# Editing a minibinder against Fasciola centrin-2

The target was centrin-2 from Fasciola.

Target sequence: MDSLEPNVGVIRKAFDYFDIEKRGYIESSAFGKALRWLKLIPTEKEIAEFTKAMDPRQTGRIRFDMFFTAASKLWNGGAQKRQNDIWQAFMQFDETSSGLISATEMKKILTEYGLEPIPEKDANQIIKQFANKRTNMIEYVYMIRAWQL

Starting binder sequence: MSTRESSARMLASAISEFRELLKERKEREEGDEDDGEKEEYWRRLLFLLFLIVYFAAVVRKEEKEEEEQ

This is the structural model for those sequences.
């Protein structure tokens, strides 16, 4: 997603991926996941507001035109803005501005700010996916740049 | 419910989605995927990590604001 304008083809692809039975709708429970598949960052409040506006009869079903409208409204700023927002978030935890987050710092991120502590096993599994095995550091600046490509 | 609690729920949701994706990968046979499928899987995981950090930063900032009240 590297355009300021919505790409209908990309949005259709996301919708079709979550419309598993090819019925022409996705379940409202999949709505947030589908938006995140598009690399959008909806808040819980935004998801609820879109769902109420687009499914006022509470059918539990989100059709393509509704999904496209929501995705288009969230497209504001494009990929560069989302990249900057993510970079700024990492910087809040990178006090030395090193471009790196240690496994210890990442574990704190995963466990300090949620409503319930996640199990250490799960935190370790997440960290294992991304930390450089030699340094035990997460190279987030490199990862952000590589992700956009 | 506070704004922080709403943001913390988004954090929990992102972590849950990450864990689901990891389970999906484990349930597939390794070696049967092509390179394109492996790259898309990595991109999905990476974005979920970014979401986790993003919402953690939001929660942290809101906690500091609440402490200053």
């Amino acid at each position: 997603m590297d355009s300021l304008e919505p790409n209908v083809g990309v949005i259709r692809k996301a919708f079709d991926y979550f419309d598993i039975e090819k019925r022409g709708y996705i379940e409202s429970s999949a709505f947030g996941k589908a938006l995140r598949w598009l690399k959008l960052i909806p808040t819980e409040k935004e998801i609820a507001e879109f769902t109420k506006a687009m499914d006022p009869r509470q059918t539990g079903r989100i059709r393509f035109d509704m999904f496209f409208t929501a995705a288009s409204k969230l497209w504001n700023g494009g990929a560069q803005k989302r990249q900057n927002d993510i970079w700024q978030a990492f910087m809040q935890f990178d006090e030395t501005s090193s471009g790196l987050i240690s496994a210890t710092e990442m574990k704190k991120i995963l466990t300090e700010y949620g409503l319930e502590p996640i199990p250490e096993k799960d935190a370790n599994q997440i960290i294992k996916q991304f930390a450089n095995k030699r340094t035990n550091m997460i190279e987030y600046v490199y990862m952000i740049r590589a992700w956009q490509l | 419910m506070s704004t922080r609690e709403s943001s913390a729920r988004m954090l929990a949701s992102a972590i849950s989605e990450f864990r689901e994706l990891l389970k999906e990968r484990k349930e597939r046979e390794e070696g049967d995927e092509d390179d394109g499928e492996k790259e898309e899987y990595w991109r999905r995981l990476l974005f979920l990590l970014f979401l986790i950090v993003y919402f953690a930063a939001v929660v942290r900032k809101e906690e500091k604001e609440e402490e200053e009240q």

All structures and outcomes described here were computed predictions, and none was measured in an experiment.

## Trial 1: Glu40 to Ile and Phe50 to Trp

The binder's Glu40 only grazed the target's Trp37, whereas Phe50 sat among the target's Ile86, Phe90, Met143, Ile144 and Trp147. This variant was expected to bind more weakly than the starting design. Ile40 found no steady partner, and Trp50 kept the same neighbours. The contacts did not explain the loss, though the larger indole may have crowded the pocket.

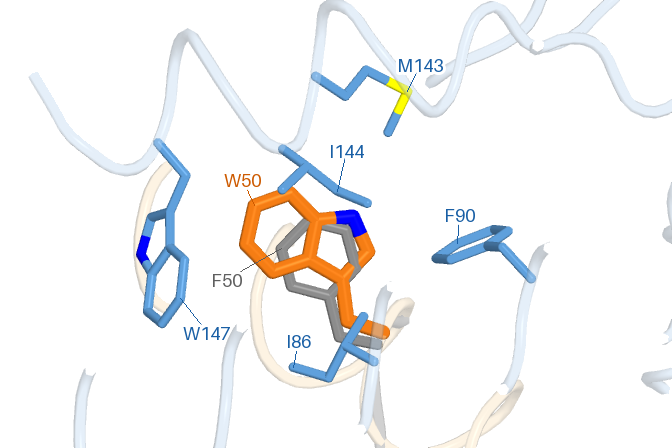
Phe50 to Trp among Ile86, Phe90, Met143, Ile144 and Trp147, with the old side chain gray, the new one orange and target residues blue. In every panel, a dashed line is a polar contact in that particular model; only those that persist from model to model count as bonds in the text.

## Trial 2: Leu45 to Phe and Leu51 to Ile

Leu45 lay against the target's Phe130, and Leu51 against its Arg36 and Ile41. Predicted binding was weaker than for the starting design. Phe45 also reached Ile126, but Ile51 let go of Ile41, and the binder's Leu46 and Leu49 lost hydrophobic contacts. Either new shape could have unsettled the helix.

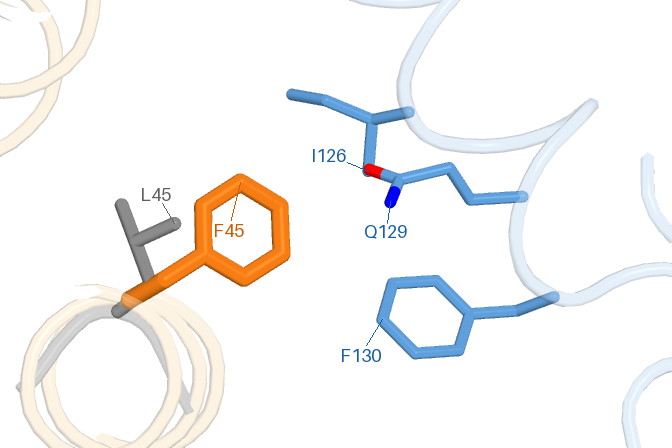
Leu45 to Phe beside the target's Ile126, Gln129 and Phe130.

## Trial 3: Phe50 to Trp and Tyr54 to Lys

Phe50 filled its hydrophobic pocket, and Tyr54 covered the target's Ile41, Asp85 and Ala89. Computed binding fell sharply. Trp50 retained only Ile86, and Lys54 merely brushed Ala89. Since tryptophan had stayed seated in trial 1, losing the tyrosine ring probably added to the damage.

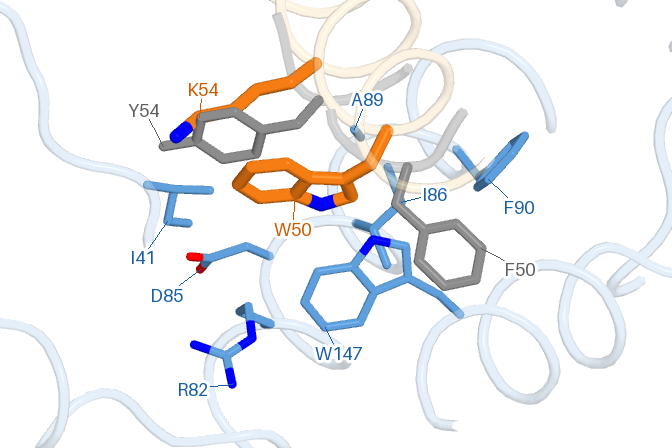
Phe50 to Trp and Tyr54 to Lys near the target's Ile41, Asp85, Ile86, Ala89, Phe90 and Trp147.

## Trial 4: Ala8 to Leu and Val53 to Leu

Ala8 touched the target's Leu115, and Val53 nestled among its Ala89, Phe90, Phe93 and Met106. One would have expected this variant to bind far more weakly than the starting design. Leu8 had no lasting contact, and Leu53 exchanged Ala89 and Phe93 for Ile109. The binder's Arg60 also lost its hydrogen bond to the target's Gln92 backbone, suggesting that added bulk had lifted the helix.

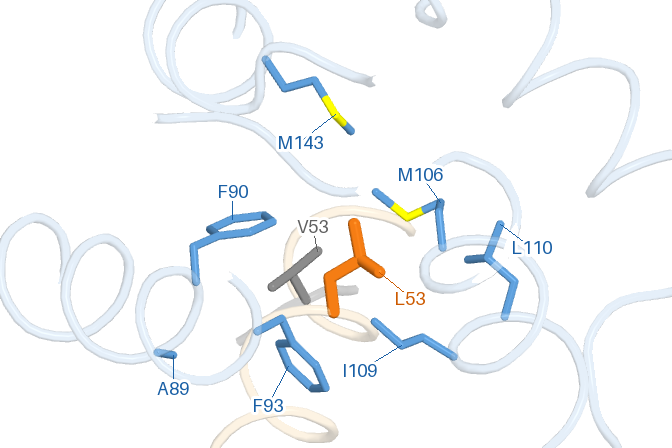
Val53 to Leu among the target's Ala89, Phe90, Phe93, Met106 and Ile109.

## Trial 5: Leu51 to Ile and Ala57 to Leu

Leu51 rested on the target's Arg36 and Ile41, and Ala57 lay close against its Ala89, Gln92 and Phe93. Binding was predicted to be much weaker, and the binder could not be placed reliably. Ile51 had allowed a pose in trial 2, so the likelier cause was leucine lacking room at position 57.

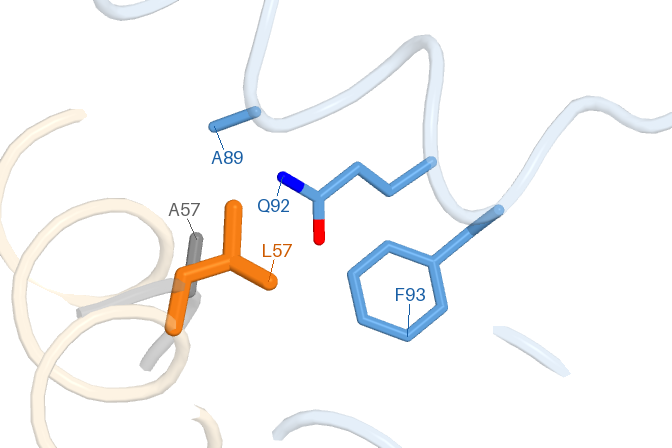
Ala57 to Leu beside the target's Ala89, Gln92 and Phe93.

## Trial 6: Ile15 to Thr and Val53 to Ile

Ile15 met the target's Ile118, and Val53 occupied the hollow by its Phe90 and Phe93. The predicted change in binding was downward. Thr15 touched Pro117 instead, while Ile53 gained Ile109 and lost Phe93, as leucine had. The hollow seemed sized for valine, though a polar residue at 15 may also have contributed.

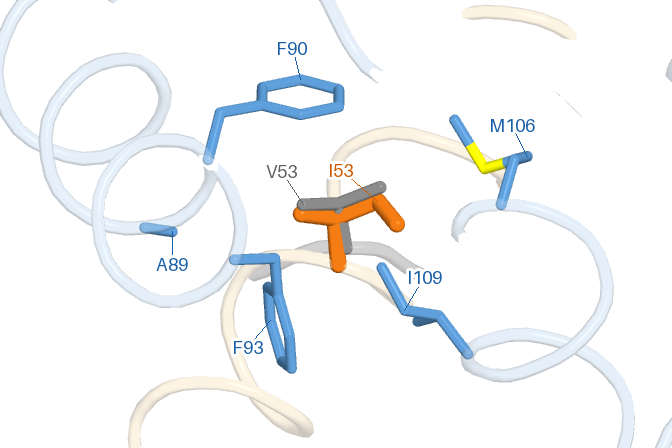
Val53 to Ile among the target's Ala89, Phe90, Phe93, Met106 and Ile109.

## Trial 7: Arg43 to Gln and Arg44 to Met

Arg43 hydrogen-bonded to the target's backbone at Trp147 and Leu149, close to the like-charged Lys39, and Arg44 leaned on its Trp37. The variant was expected to bind about as tightly as the starting design, which was kept. Gln43 hydrogen-bonded to Trp147, and Met44 lay against Arg36 and Trp37. Neither arginine appeared essential.

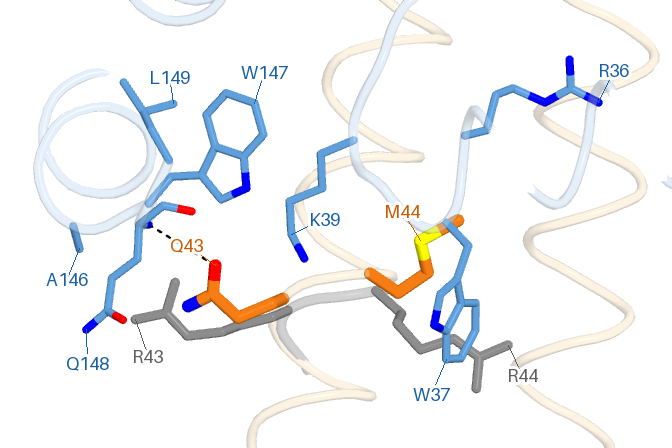
Arg43 to Gln and Arg44 to Met near the target's Arg36, Trp37, Lys39, Trp147 and Leu149.

## Trial 8: Trp42 to Gln and Leu46 to Phe

Trp42 covered the target's Gln129 and Phe130, and Leu46 touched its Phe130, Met143 and Trp147. Modelled binding matched that of the starting design, which again stayed. Gln42 lost hold of the target, while Phe46 kept leucine's partners. Either the tryptophan mattered little or the new ring made up for it.

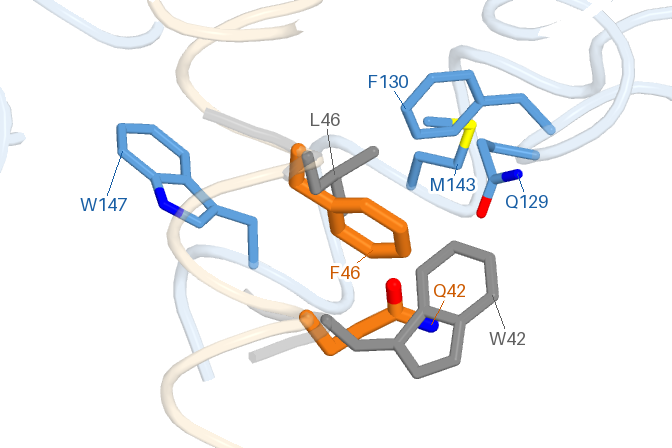
Trp42 to Gln and Leu46 to Phe by the target's Gln129, Phe130, Met143 and Trp147.

## Trial 9: Leu22 to Gly and Phe47 to Tyr

Leu22 lay across the target's Gln125 and Gln129, and Phe47 among its Arg36, Lys39, Ile41 and Trp147. Predicted binding declined. Gly22 made no steady contact, Tyr47 kept only Trp147, and salt bridges from the first helix disappeared. Glycine removes packing and favors helices poorly, so it may have loosened that helix.

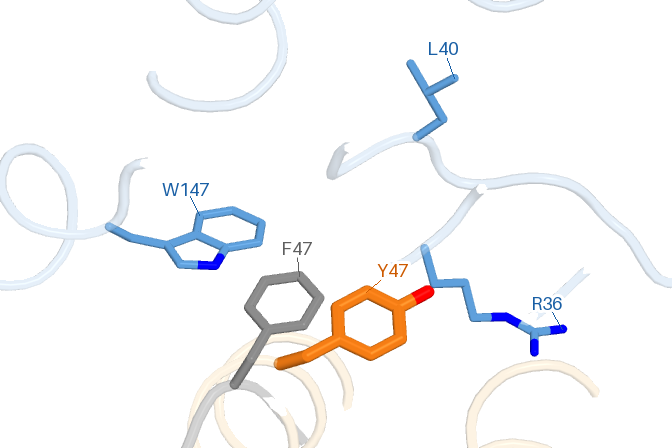
Phe47 to Tyr near the target's Arg36, Leu40 and Trp147, with the old binder laid onto the new pose.

## Trial 10: Phe18 to Arg and Arg44 to Leu

Phe18 packed against the target's Ile126 and Phe130, and Arg44 against its Trp37. One would have expected weaker binding from this variant than from the starting design. Neither new side chain held a contact, and the binder shifted, bringing its Arg19 and Lys23 to the target's Glu116. Position 44 had tolerated methionine, so a charge facing the hydrophobic patch at 18 was the likelier problem.

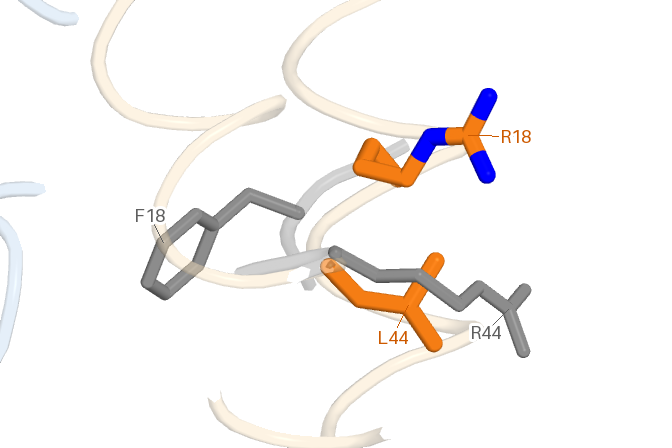
Phe18 to Arg and Arg44 to Leu, with the old binder laid onto the new pose and no target residue close enough to draw.

## Trial 11: Met10 to His and Ala56 to Asp

Met10 touched the target's Thr43 and Glu44, and Ala56 its Tyr113. The predicted binding was far weaker, with no trustworthy pose. Burying a carboxylate at 56 would plausibly be costly, but the histidine's share could not be separated.

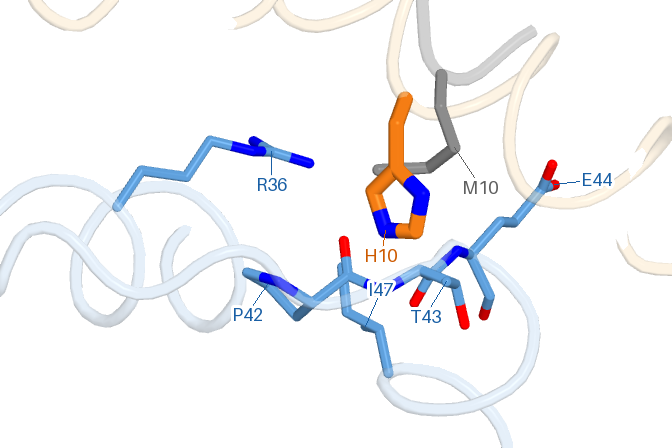
Met10 to His near the target's Arg36, Pro42, Thr43 and Glu44, with the variant laid onto the earlier pose.

## Trial 12: Glu17 to Trp and Glu24 to Val

Glu17 lay against the target's Lys33 and formed a salt bridge with its Arg36, while Glu24 had no steady partner. Computed binding dropped steeply. Neither replacement engaged the target, and the binder's Arg9, Met10 and Phe47 lost contacts. The acid at 17 had probably anchored the helix to this basic patch.

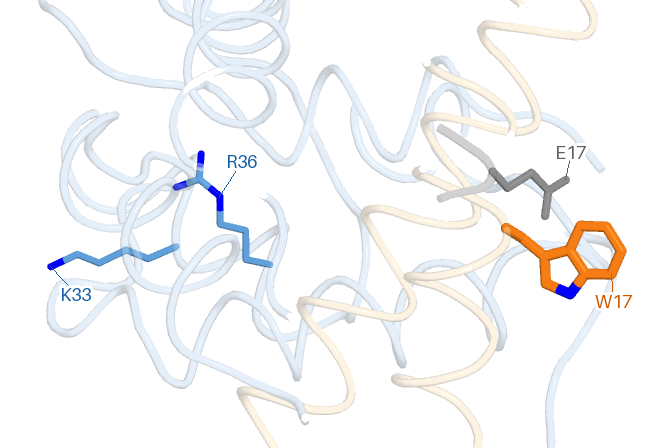
Glu17 to Trp beside the target's Lys33 and Arg36.

## Trial 13: Leu11 to Tyr and Glu17 to Tyr

Leu11 touched the target's Tyr113, and Glu17 paired with its Arg36. This variant was expected to bind less tightly than the starting design. Tyr11 added a hydrogen bond to the Tyr113 backbone and reached Gly114, but Tyr17 only skimmed Trp37. Again an aromatic ring seemed a poor substitute for the salt bridge.

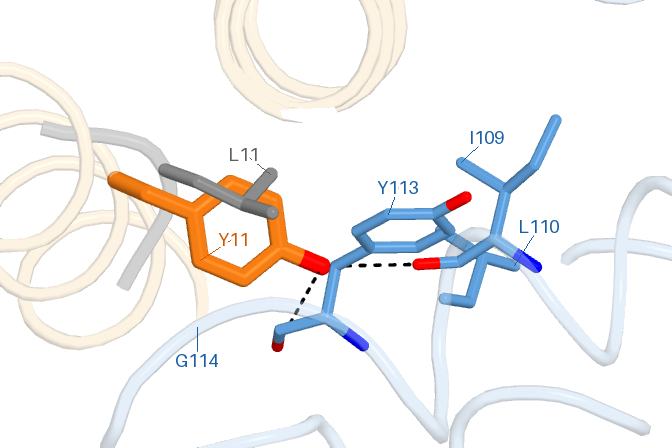
Leu11 to Tyr near the target's Ile109, Leu110, Tyr113 and Gly114.

## Trial 14: Phe18 to Tyr and Phe47 to Tyr

Phe18 sat on the target's Ile126 and Phe130, and Phe47 among its Arg36, Lys39, Ile41 and Trp147. Predicted binding was about equal to that of the starting design, still the best design so far. Tyr18 preserved the packing, and Tyr47 traded Ile41 for a hydrogen bond to the Leu40 backbone. This tolerance pointed toward Gly22 as the trouble in trial 9.

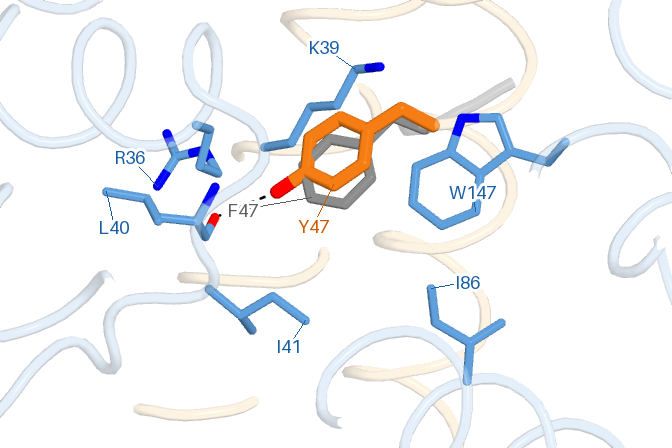
Phe47 to Tyr among the target's Arg36, Lys39, Leu40, Ile41 and Trp147.

## Trial 15: Ser6 to Glu and Arg44 to Glu

Ser6 barely reached the target's Glu44, and the binder's Arg44 rested on the target's Trp37. Computed binding rose, and this became the best design so far. Glu6 hydrogen-bonded to the target's Thr43 and to the backbone of its Glu44 and Lys45, probably capping the exposed amides where a helix begins. The binder's new Glu44 formed a salt bridge with the target's Lys39. Either edit could have supplied the gain.

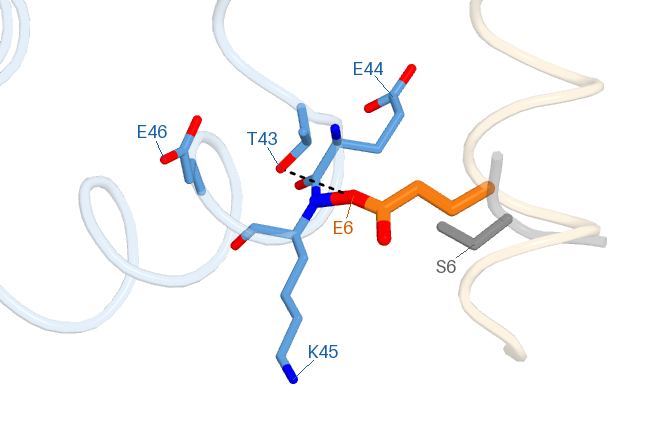
Ser6 to Glu beside the target's Thr43, Glu44, Lys45 and Glu46.

## Trial 16: Ile15 to Phe and Val58 to Lys

In the design carrying Glu6 and Glu44, Ile15 touched the target's Leu110 and Ile118, and Val58 had no steady contact. The variant was expected to bind more weakly than that design. Phe15 kept Leu110 but swapped Ile118 for Tyr113 and Pro117, while Lys58 stayed unengaged. The binder's Ala8 and Arg9 left the target's Leu115, suggesting that the ring had displaced the first helix.

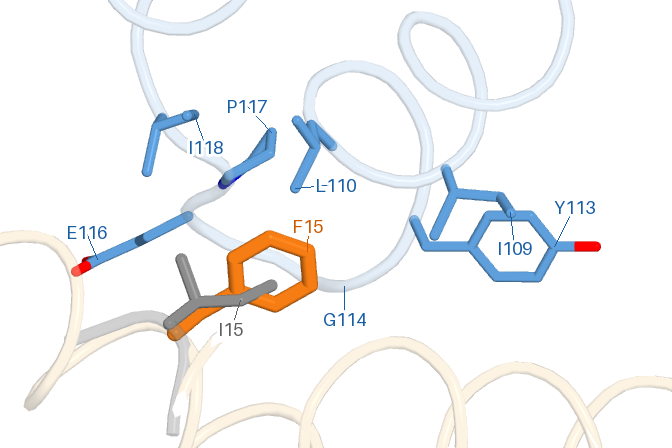
Ile15 to Phe near the target's Leu110, Tyr113, Pro117 and Ile118, with the old binder laid onto the new pose.

## Trial 17: Met10 to Glu and Leu46 to Met

Met10 touched the target's Glu44, and Leu46 its Phe130, Met143 and Trp147. Predicted binding was stronger than for the best design so far, and both edits were carried forward. Glu10 packed against the target's Thr43 and Glu44 and hydrogen-bonded to the backbone of its Glu44 and Lys45. Met46 kept leucine's partners, and the salt bridge to the target's Lys39 lapsed. Helix capping was again a plausible reason, though neither edit was tested alone.

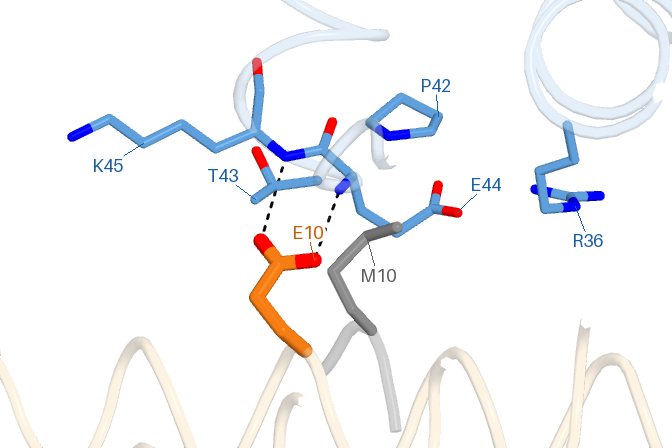
Met10 to Glu beside the target's Pro42, Thr43, Glu44 and Lys45.

## Trial 18: Phe18 to Met and Glu40 to Asp

Phe18 now contacted the target's Ile126, Gln129 and Phe130, and Glu40 hydrogen-bonded to its Trp37. Computed binding fell far below that of the best design so far. Both replacements lost contact and the pose shifted. With arginine also displaced and tyrosine tolerated, position 18 seemed to need a ring, although the shorter Asp40 may have cost something too.

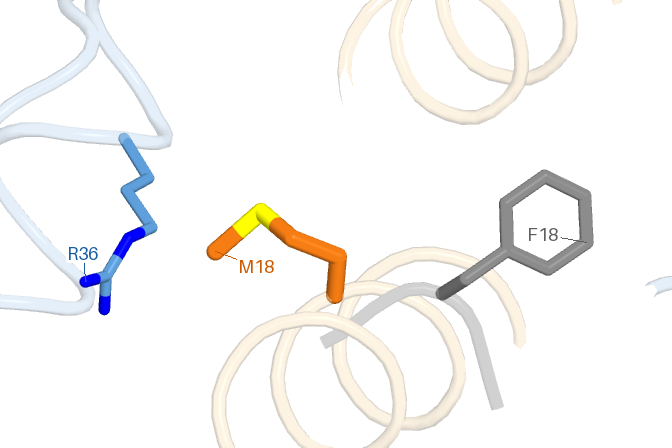
Phe18 to Met near the target's Arg36, with the old binder laid onto the new pose.

## Trial 19: Gly36 to Gln and Ala56 to Val

Gly36 had no steady partner, and Ala56 fitted against the target's Phe93 and Ile109. One would have expected much weaker binding than from the best design so far. Gln36 remained unengaged, Val56 traded Phe93 for Tyr113, and the binder's Glu10 lost its bond to the target's Lys45 backbone. Taken with the aspartate result, this suggested little room at 56, though losing the glycine could also have mattered.

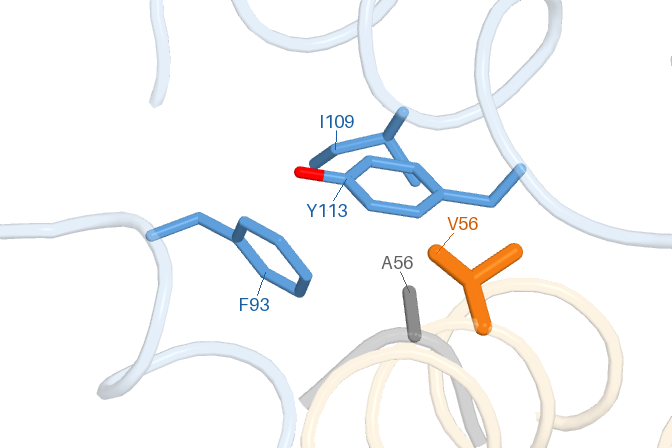
Ala56 to Val among the target's Phe93, Ile109 and Tyr113.

## The final design

The best design overall came from trial 17 and carried Ser6 to Glu, Met10 to Glu, Arg44 to Glu and Leu46 to Met. It was predicted to bind far better than the starting design, with a confidently modelled interface.

Final binder sequence: MSTREESARELASAISEFRELLKERKEREEGDEDDGEKEEYWRELMFLLFLIVYFAAVVRKEEKEEEEQ

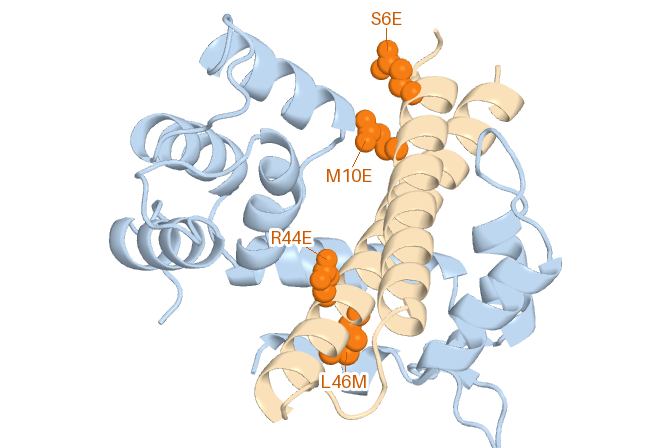
The final complex, with the target pale blue, the binder pale orange and the side chains that differ from the start as orange spheres.

## What this target wants from a binder

The predictions favored a closely fitted hydrophobic face on the binder's second helix: Phe50 in the pocket around the target's Phe90 and Trp147, Tyr54 over its Ile41 and Ala89, leucine at 45 and 51, valine at 53, and alanine at 56 and 57. Position 46 accepted leucine, phenylalanine or methionine, and 47 accepted phenylalanine or tyrosine.

On the first helix, they favored Ile15, an aromatic ring at 18 against the target's Ile126 and Phe130, Leu22, and Glu17 paired with the target's Arg36. Both improving trials placed a glutamate, at 6 or 10, against the backbone of the target's Glu44 and Lys45.

They disfavored extra bulk at 50, 53, 56 and 57, charge on the hydrophobic face, glycine at 22, and loss of the ring at 18 or the acid at 17. Because every edit came in a pair, these preferences remained inferences.